The target is a lipocalin-like domain-containing protein from Flavobacteriaceae.

Target sequence: MILCASCSNDEGGGDIDSSIVGRWSGTYSGDDRGIWTVTVSSSGSVSGTATSSFTQDSAPINGRVTNNGQLSATLGNSEDREFVGQLEENNEAMGTWIDTRRGQDGTWFGTKI

Starting minibinder sequence: QSRFKNYSEMARAFLLFIEAYGRELKRRGLRHRRDYREAVRGFQRFMRIARRDLAAGERYFERFARRQLRRLRRRQ

This is the structural model for those sequences.
């Protein structure tokens, strides 16, 4: 059974739950390793950066989060570089990243700060 | 009865499994973009299941892990 009927909330036109709004940070690993940080607005917009520990290069993270905390973002403003996953009400965050042009991928974890 | 306290704990375990599986594929020279994308889609499906029913999520995770390990064995 799909439980999405109880998840819909039209009040505020997609306002994000206050437990998700704010700053989040953590680490990522896999074919590359580093740190990431994002800010989630009340409208669900997401912006931030990921910085490689190997190269010290930074890439912007931009995207959106749903009312359910589902994050969908890109790295370096490139649709070939995805940063996707879940932000939870218990202040935990986790997901995957992929760079299809370089054939690289991995995971990320973090918390709300 | 689930071994995990909550779905976030299980989701973390799932992602750690994907990371280890990917590392092993890479070590064997078998890492393919398509295989990893399938694992990511599997994680997203797992999250939808486990958020509503932790035991069902655990069963899905177990089946997923067994499937991936069988694939790894066949590829040698």
């Amino acid at each position: 059974m799909i439980l999405c009927a109880s998840c819909s909330n039209d009040e505020g036109g997609g306002d994000i739950d206050s437990s998700i709004v704010g700053r989040w940070s953590g680490t990522y690993s896999g074919d590359d390793r580093g740190i990431w940080t994002v800010t989630v607005s009340s409208s669900g917009s997401v912006s931030g950066t990921a910085t490689s520990s190997f190269t010290q290069d930074s890439a912007p993270i931009n995207g959106r989060v749903t009312n359910n905390g589902q994050l969908s973002a890109t790295l370096g403003n490139s649709e070939d570089r995805e940063f996707v996953g879940q932000l939870e009400e218990n202040n935990e965050a986790m997901g995957t990243w992929i760079d299809t042009r370089r054939g690289q991928d991995g995971t990320w974890f973090g918390t709300k700060i | 009865q689930s071994r995990f306290k909550n779905y976030s704990e299980m989701a973390r375990a799932f992602l750690l499994f994907i990371e280890a599986y990917g590392r092993e594929l890479k070590r064997r020279g078998l890492r393919h973009r398509r295989d990893y994308r399938e694992a990511v889609r599997g994680f997203q499906r797992f999250m939808r299941i486990a958020r509503r029913d932790l035991a069902a999520g655990e069963r899905y995770f177990e089946r997923f892990a067994r499937r991936q390990l069988r694939r790894l064995r066949r590829r040698q």

All structures here are computed rather than measured, so every effect on binding is a prediction.

## Mutant 1

With E19P and R37K, the complex is predicted to be less stable. In the starting design, E19 hydrogen-bonds to target S29 and T107, while R37 only grazes target T100. The mutant cannot be placed reliably, possibly because proline disrupts helix 1.

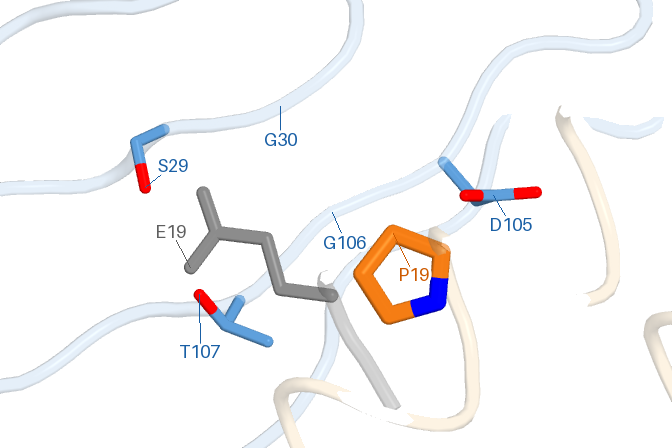
E19P near target S29 and T107, with the old side chain gray, the new one orange and target residues blue. These views use one predicted model apiece and draw its polar contacts as dashes; the text goes by what most predictions agree on, which may be fewer bonds.

## Mutant 2

The G22S, R33L, Y36I mutant shows far better predicted binding and becomes the incumbent. On helix 1, S22 gives target D105 a hydrogen bond that glycine lacked. On helix 2, L33 rests against target T100 and G103, where arginine hardly reached T100, and I36 adds target I98 to tyrosine's contact with D105. Aliphatic side chains may suit this patch, but no swap is isolated.

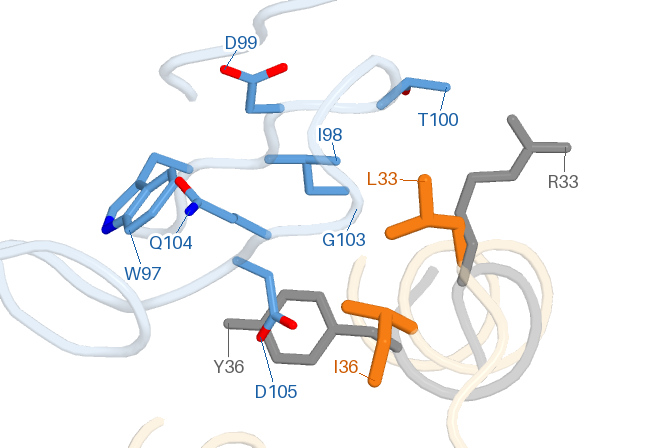
Y36I and R33L beside target I98, T100, G103 and D105.

## Mutant 3

After A11L, the binder is expected to gain greatly in affinity, and the swap is kept. Alanine on helix 1 scarcely reaches target M94, whereas leucine lies against both Q86 and M94, probably filling a gap over the target's strands. Binder Y7 and S8 now hydrogen-bond to target Q86 and E88, respectively.

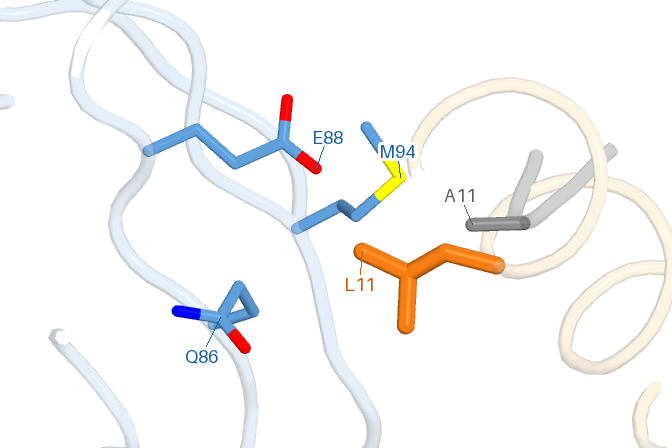
A11L beside target Q86, E88 and M94.

## Mutant 4

The Y7K, R12V, E19Q mutant has sharply reduced binding in the model. K7 trades tyrosine's packing and hydrogen bond with target Q86 for a salt bridge to E88. V12 largely loses target M94, and Q19 stays marginal. Binder F43 also loses its packing against target V84 and G85. The new charge pair apparently cannot offset these losses.

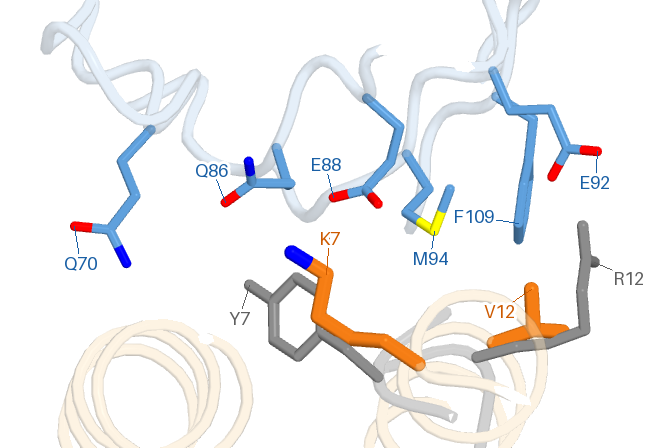
Y7K and R12V near target Q86, E88 and M94.

## Mutant 5

For I36L with R48E, the predicted change in binding is an increase, and both swaps carry forward. L36 keeps isoleucine's contacts with target I98 and D105 and extends to T100, G103 and Q104. Binder position 48 only brushes target Q70 either way, so leucine's broader fit is the likelier explanation, though it is not tested alone.

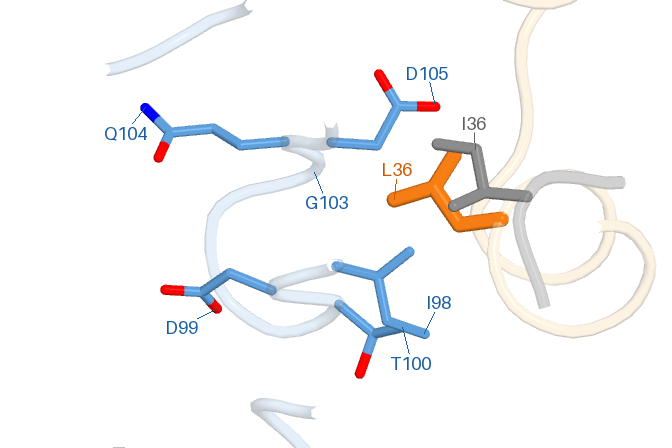
I36L among target I98, T100, G103, Q104 and D105.

## Mutant 6

With R31L, the modelled complex is about as stable as before, and the incumbent stays. The loop arginine's salt bridges to target D31 and D105 disappear, as does its hydrogen bond to the G103 backbone. New bridges from binder K26 to target D105 and binder R37 to target E82 may compensate.

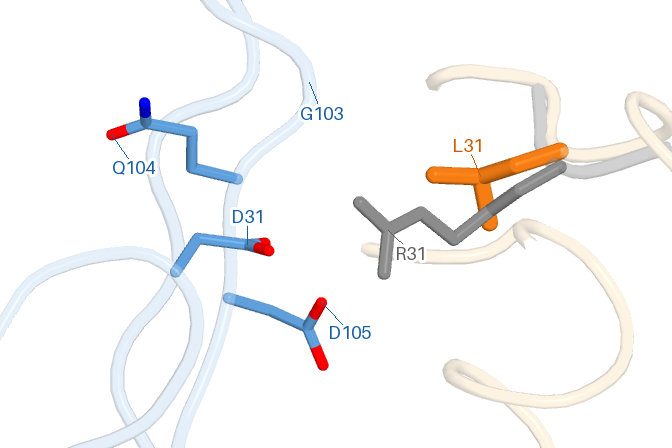
R31L near target D31, G103 and D105.

## Mutant 7

The S22R, L33A mutant shows essentially unchanged predicted binding and is not kept. R22 replaces serine's hydrogen bond to target D105 with a salt bridge and also hydrogen-bonds to T96, while A33 still meets target T100. Losses elsewhere, including the bridge from binder R31 to target D31, may cancel any benefit.

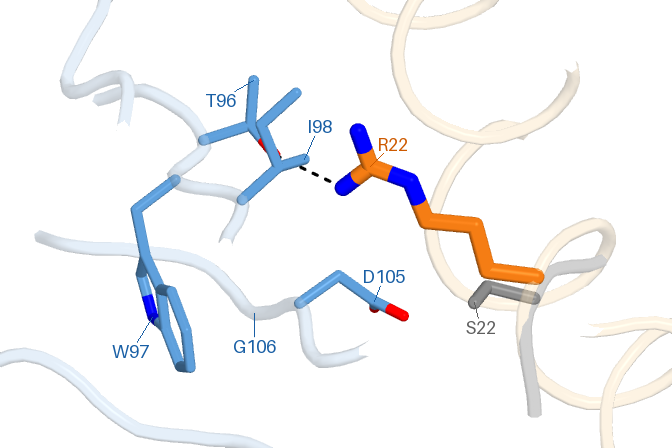
S22R beside target T96 and D105.

## Mutant 8

After L15H, E19K and K26M, the binder suffers a large predicted loss in affinity and has no dependable pose. In the incumbent, L15 covers target M94 and G95, E19 lies against target T107, and K26 pairs with target D31. A polar group on the nonpolar patch and the altered charges could both contribute.

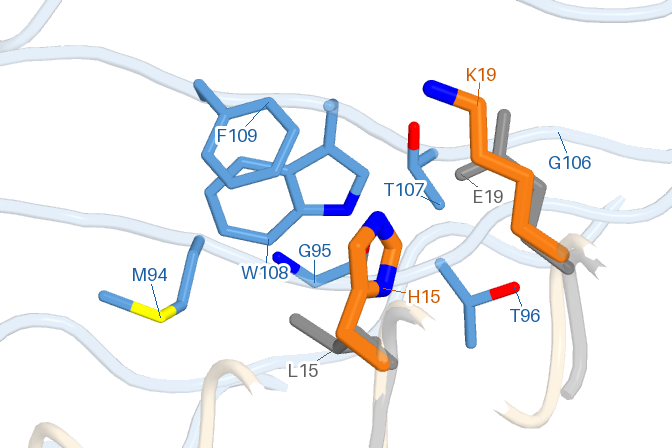
L15H and E19K, overlaid on the incumbent's pose, near target M94, G95 and T107.

## Mutant 9

The S8V mutant binds about as well as the incumbent in the model and is not adopted. Valine exchanges serine's hydrogen bond to target E88 for packing, and binder R51 gains a salt bridge to that glutamate. The hydroxyl appears dispensable.

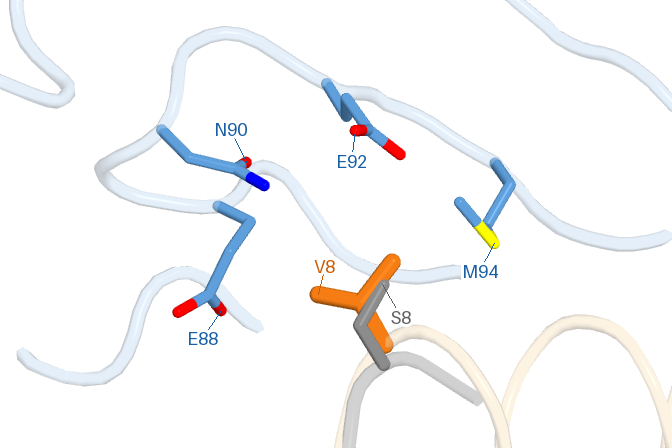
S8V near target E88 and N90.

## Mutant 10

For R12L, K26Y and L33F, the predicted change is a steep decrease in binding. The swaps remove the charges that pair R12 with target E92 and K26 with target D31, and enlarge the side chain against target T100. Lost charge pairing is a plausible cause, but the mutant's placement is too uncertain to tell.

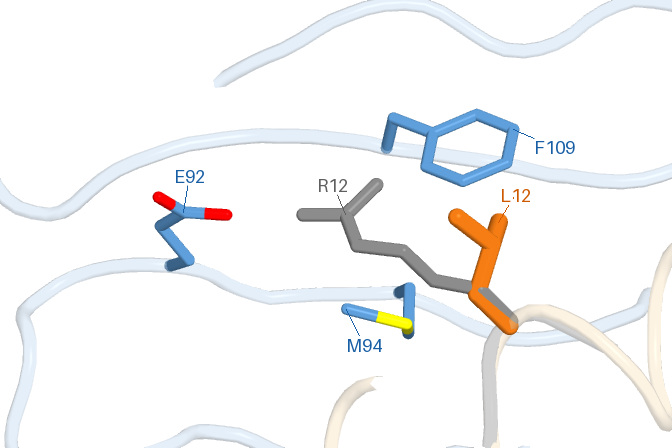
R12L, overlaid on the incumbent's pose, near target E92, M94 and F109.

## Mutant 11

If the binder acquires L11R, the complex is expected to be much less stable. Arginine keeps contact with target M94 and forms salt bridges to E88 and E92, but both it and binder Y7 lose target Q86. Compact nonpolar packing seems worth more here than added charge pairs.

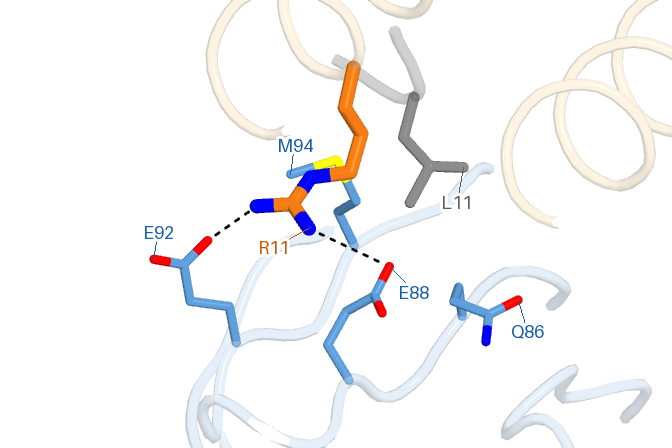
L11R among target Q86, E88, E92 and M94.

## Mutant 12

The L33F, E48R mutant shows similar predicted binding, leaving the incumbent in place. Phenylalanine meets target T100 as leucine does, and binder position 48 remains at the fringe of target Q70. This suggests that I36L drives mutant 5's gain and that L33F alone does not explain mutant 10's loss.

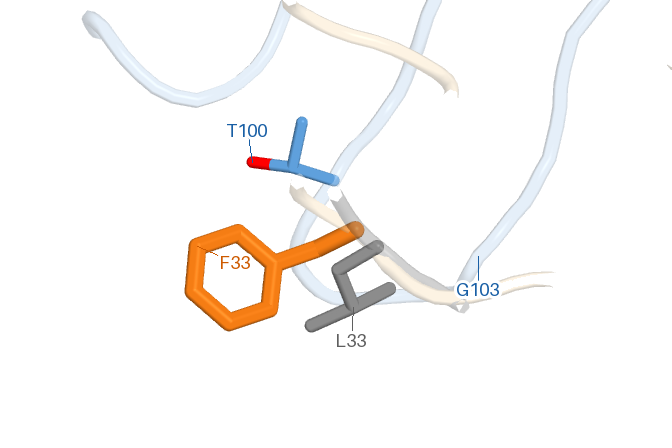
L33F beside target T100 and G103.

## Mutant 13

After R51E, predicted affinity is level with the incumbent's, and the swap is dropped. Glutamate retains the packing against target N68 and adds hydrogen bonds to N68 and Q70. The contacts do not explain why these bring no benefit.

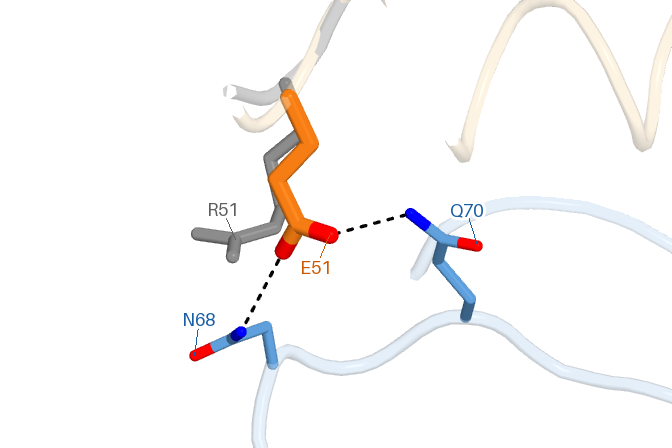
R51E beside target N68 and Q70.

## Mutant 14

The A20G mutant has roughly unchanged computed binding and is set aside. Neither residue contacts the target consistently, and helix 1 appears to tolerate glycine's flexibility here.

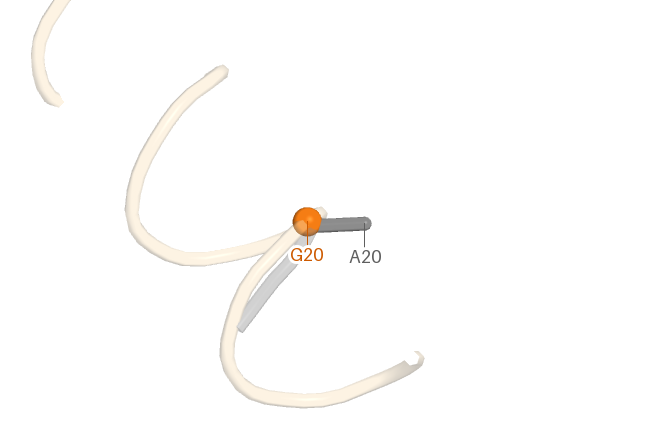
A20G, with no target residue close enough to draw.

## Mutant 15

For L11Y with E48M, the prediction is a decrease in binding. Tyrosine keeps leucine's contacts with target Q86 and M94 and adds packing and a hydrogen bond to E88, while M48 hardly reaches target Q70. The contacts do not account for the loss, though the bulkier ring may fit less well.

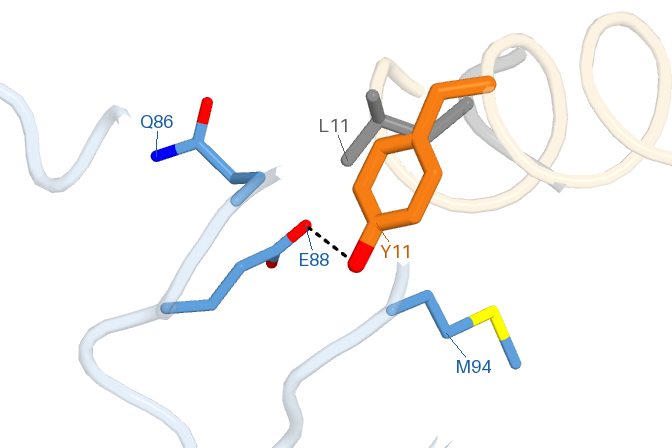
L11Y beside target Q86, E88 and M94.

## Mutant 16

With K26R and F43P, the modelled complex is less stable. R26 keeps the salt bridge to target D31 and adds one to D105. However, F43 spans target V84, G85, G95 and T96, whereas proline only skims T96 and may also distort helix 2.

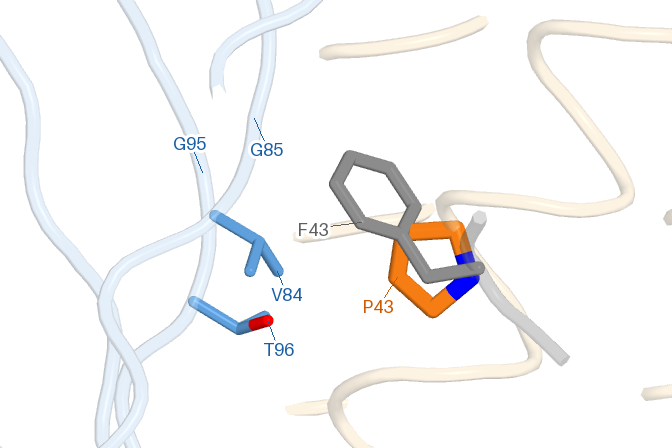
F43P over target V84, G85, G95 and T96.

## Mutant 17

The Y7F mutant shows comparable predicted binding and is not retained. Phenylalanine loses the hydrogen bond to target Q86 but still lies against it, suggesting that the ring matters more than the hydroxyl.

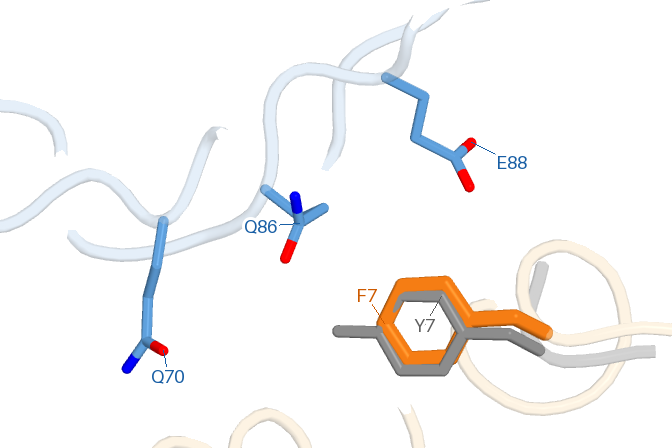
Y7F near target Q70, Q86 and E88.

## Mutant 18

After K26N, L33M and F43Y, the binder is expected to lose affinity. N26 gives up the salt bridge to target D31, M33 keeps target T100, and Y43 only brushes the patch that phenylalanine covers. The lost charge, a poorly accommodated hydroxyl or both may be responsible.

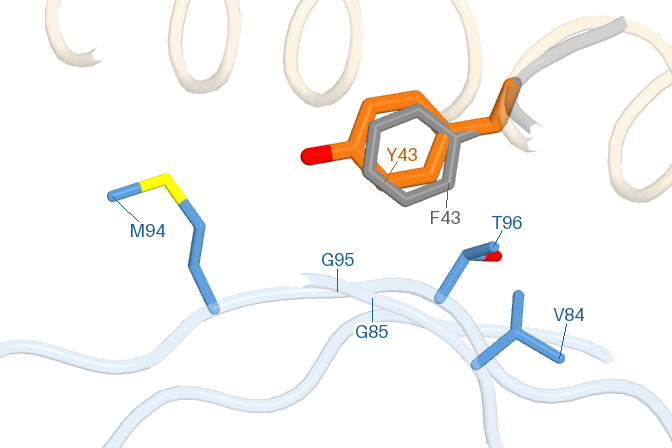
F43Y over target V84, G85, M94, G95 and T96.

## Mutant 19

The R12Q, E19L, S22Y mutant has greatly reduced predicted binding and no reliable pose. Glutamine cannot reproduce R12's salt bridge to target E92, leucine replaces the glutamate beside target T107, and tyrosine may crowd serine's site at target D105, although arginine fits there. These effects cannot be separated.

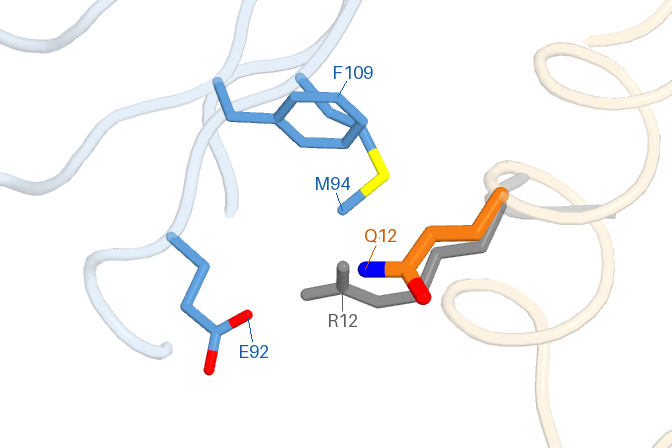
R12Q, overlaid on the incumbent's pose, near target E92, M94 and F109.

## Final design

Mutant 5 is the best overall, carrying A11L, G22S, R33L, Y36L and R48E relative to the start. It is predicted to bind far better than the starting design, and its interface is modelled with confidence.

Final sequence: QSRFKNYSEMLRAFLLFIEAYSRELKRRGLRHLRDLREAVRGFQRFMEIARRDLAAGERYFERFARRQLRRLRRRQ

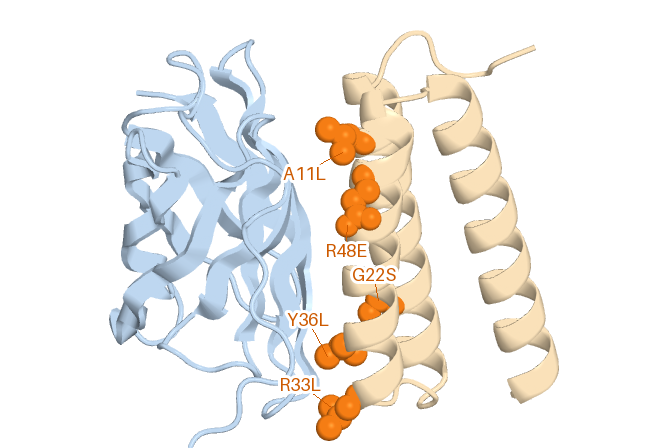
The final complex, with the target pale blue, the binder pale orange and side chains that differ from the start as orange spheres.

## What the target favors

The predictions favor two helices laying nonpolar side chains across the target's strands. The clearest case is binder L11 against target Q86 and M94, where alanine and arginine both fare much worse. Binder L36 suits the patch around target I98 and D105. Combined swaps also point to L15 over target M94 and G95, F43 over target V84, G85, G95 and T96, and an aromatic ring at binder position 7 against target Q86.

Around this core, the models favor positive charges at binder positions 12 and 26, facing target E92 and D31, although neither is tested alone. A hydrogen-bond donor such as serine or arginine at binder position 22 suits target D105. Binder positions 8, 20, 31, 33, 48 and 51 tolerate some variation. The predictions argue against proline within the helices, polar replacements in the nonpolar core, and trading close packing for extra salt bridges.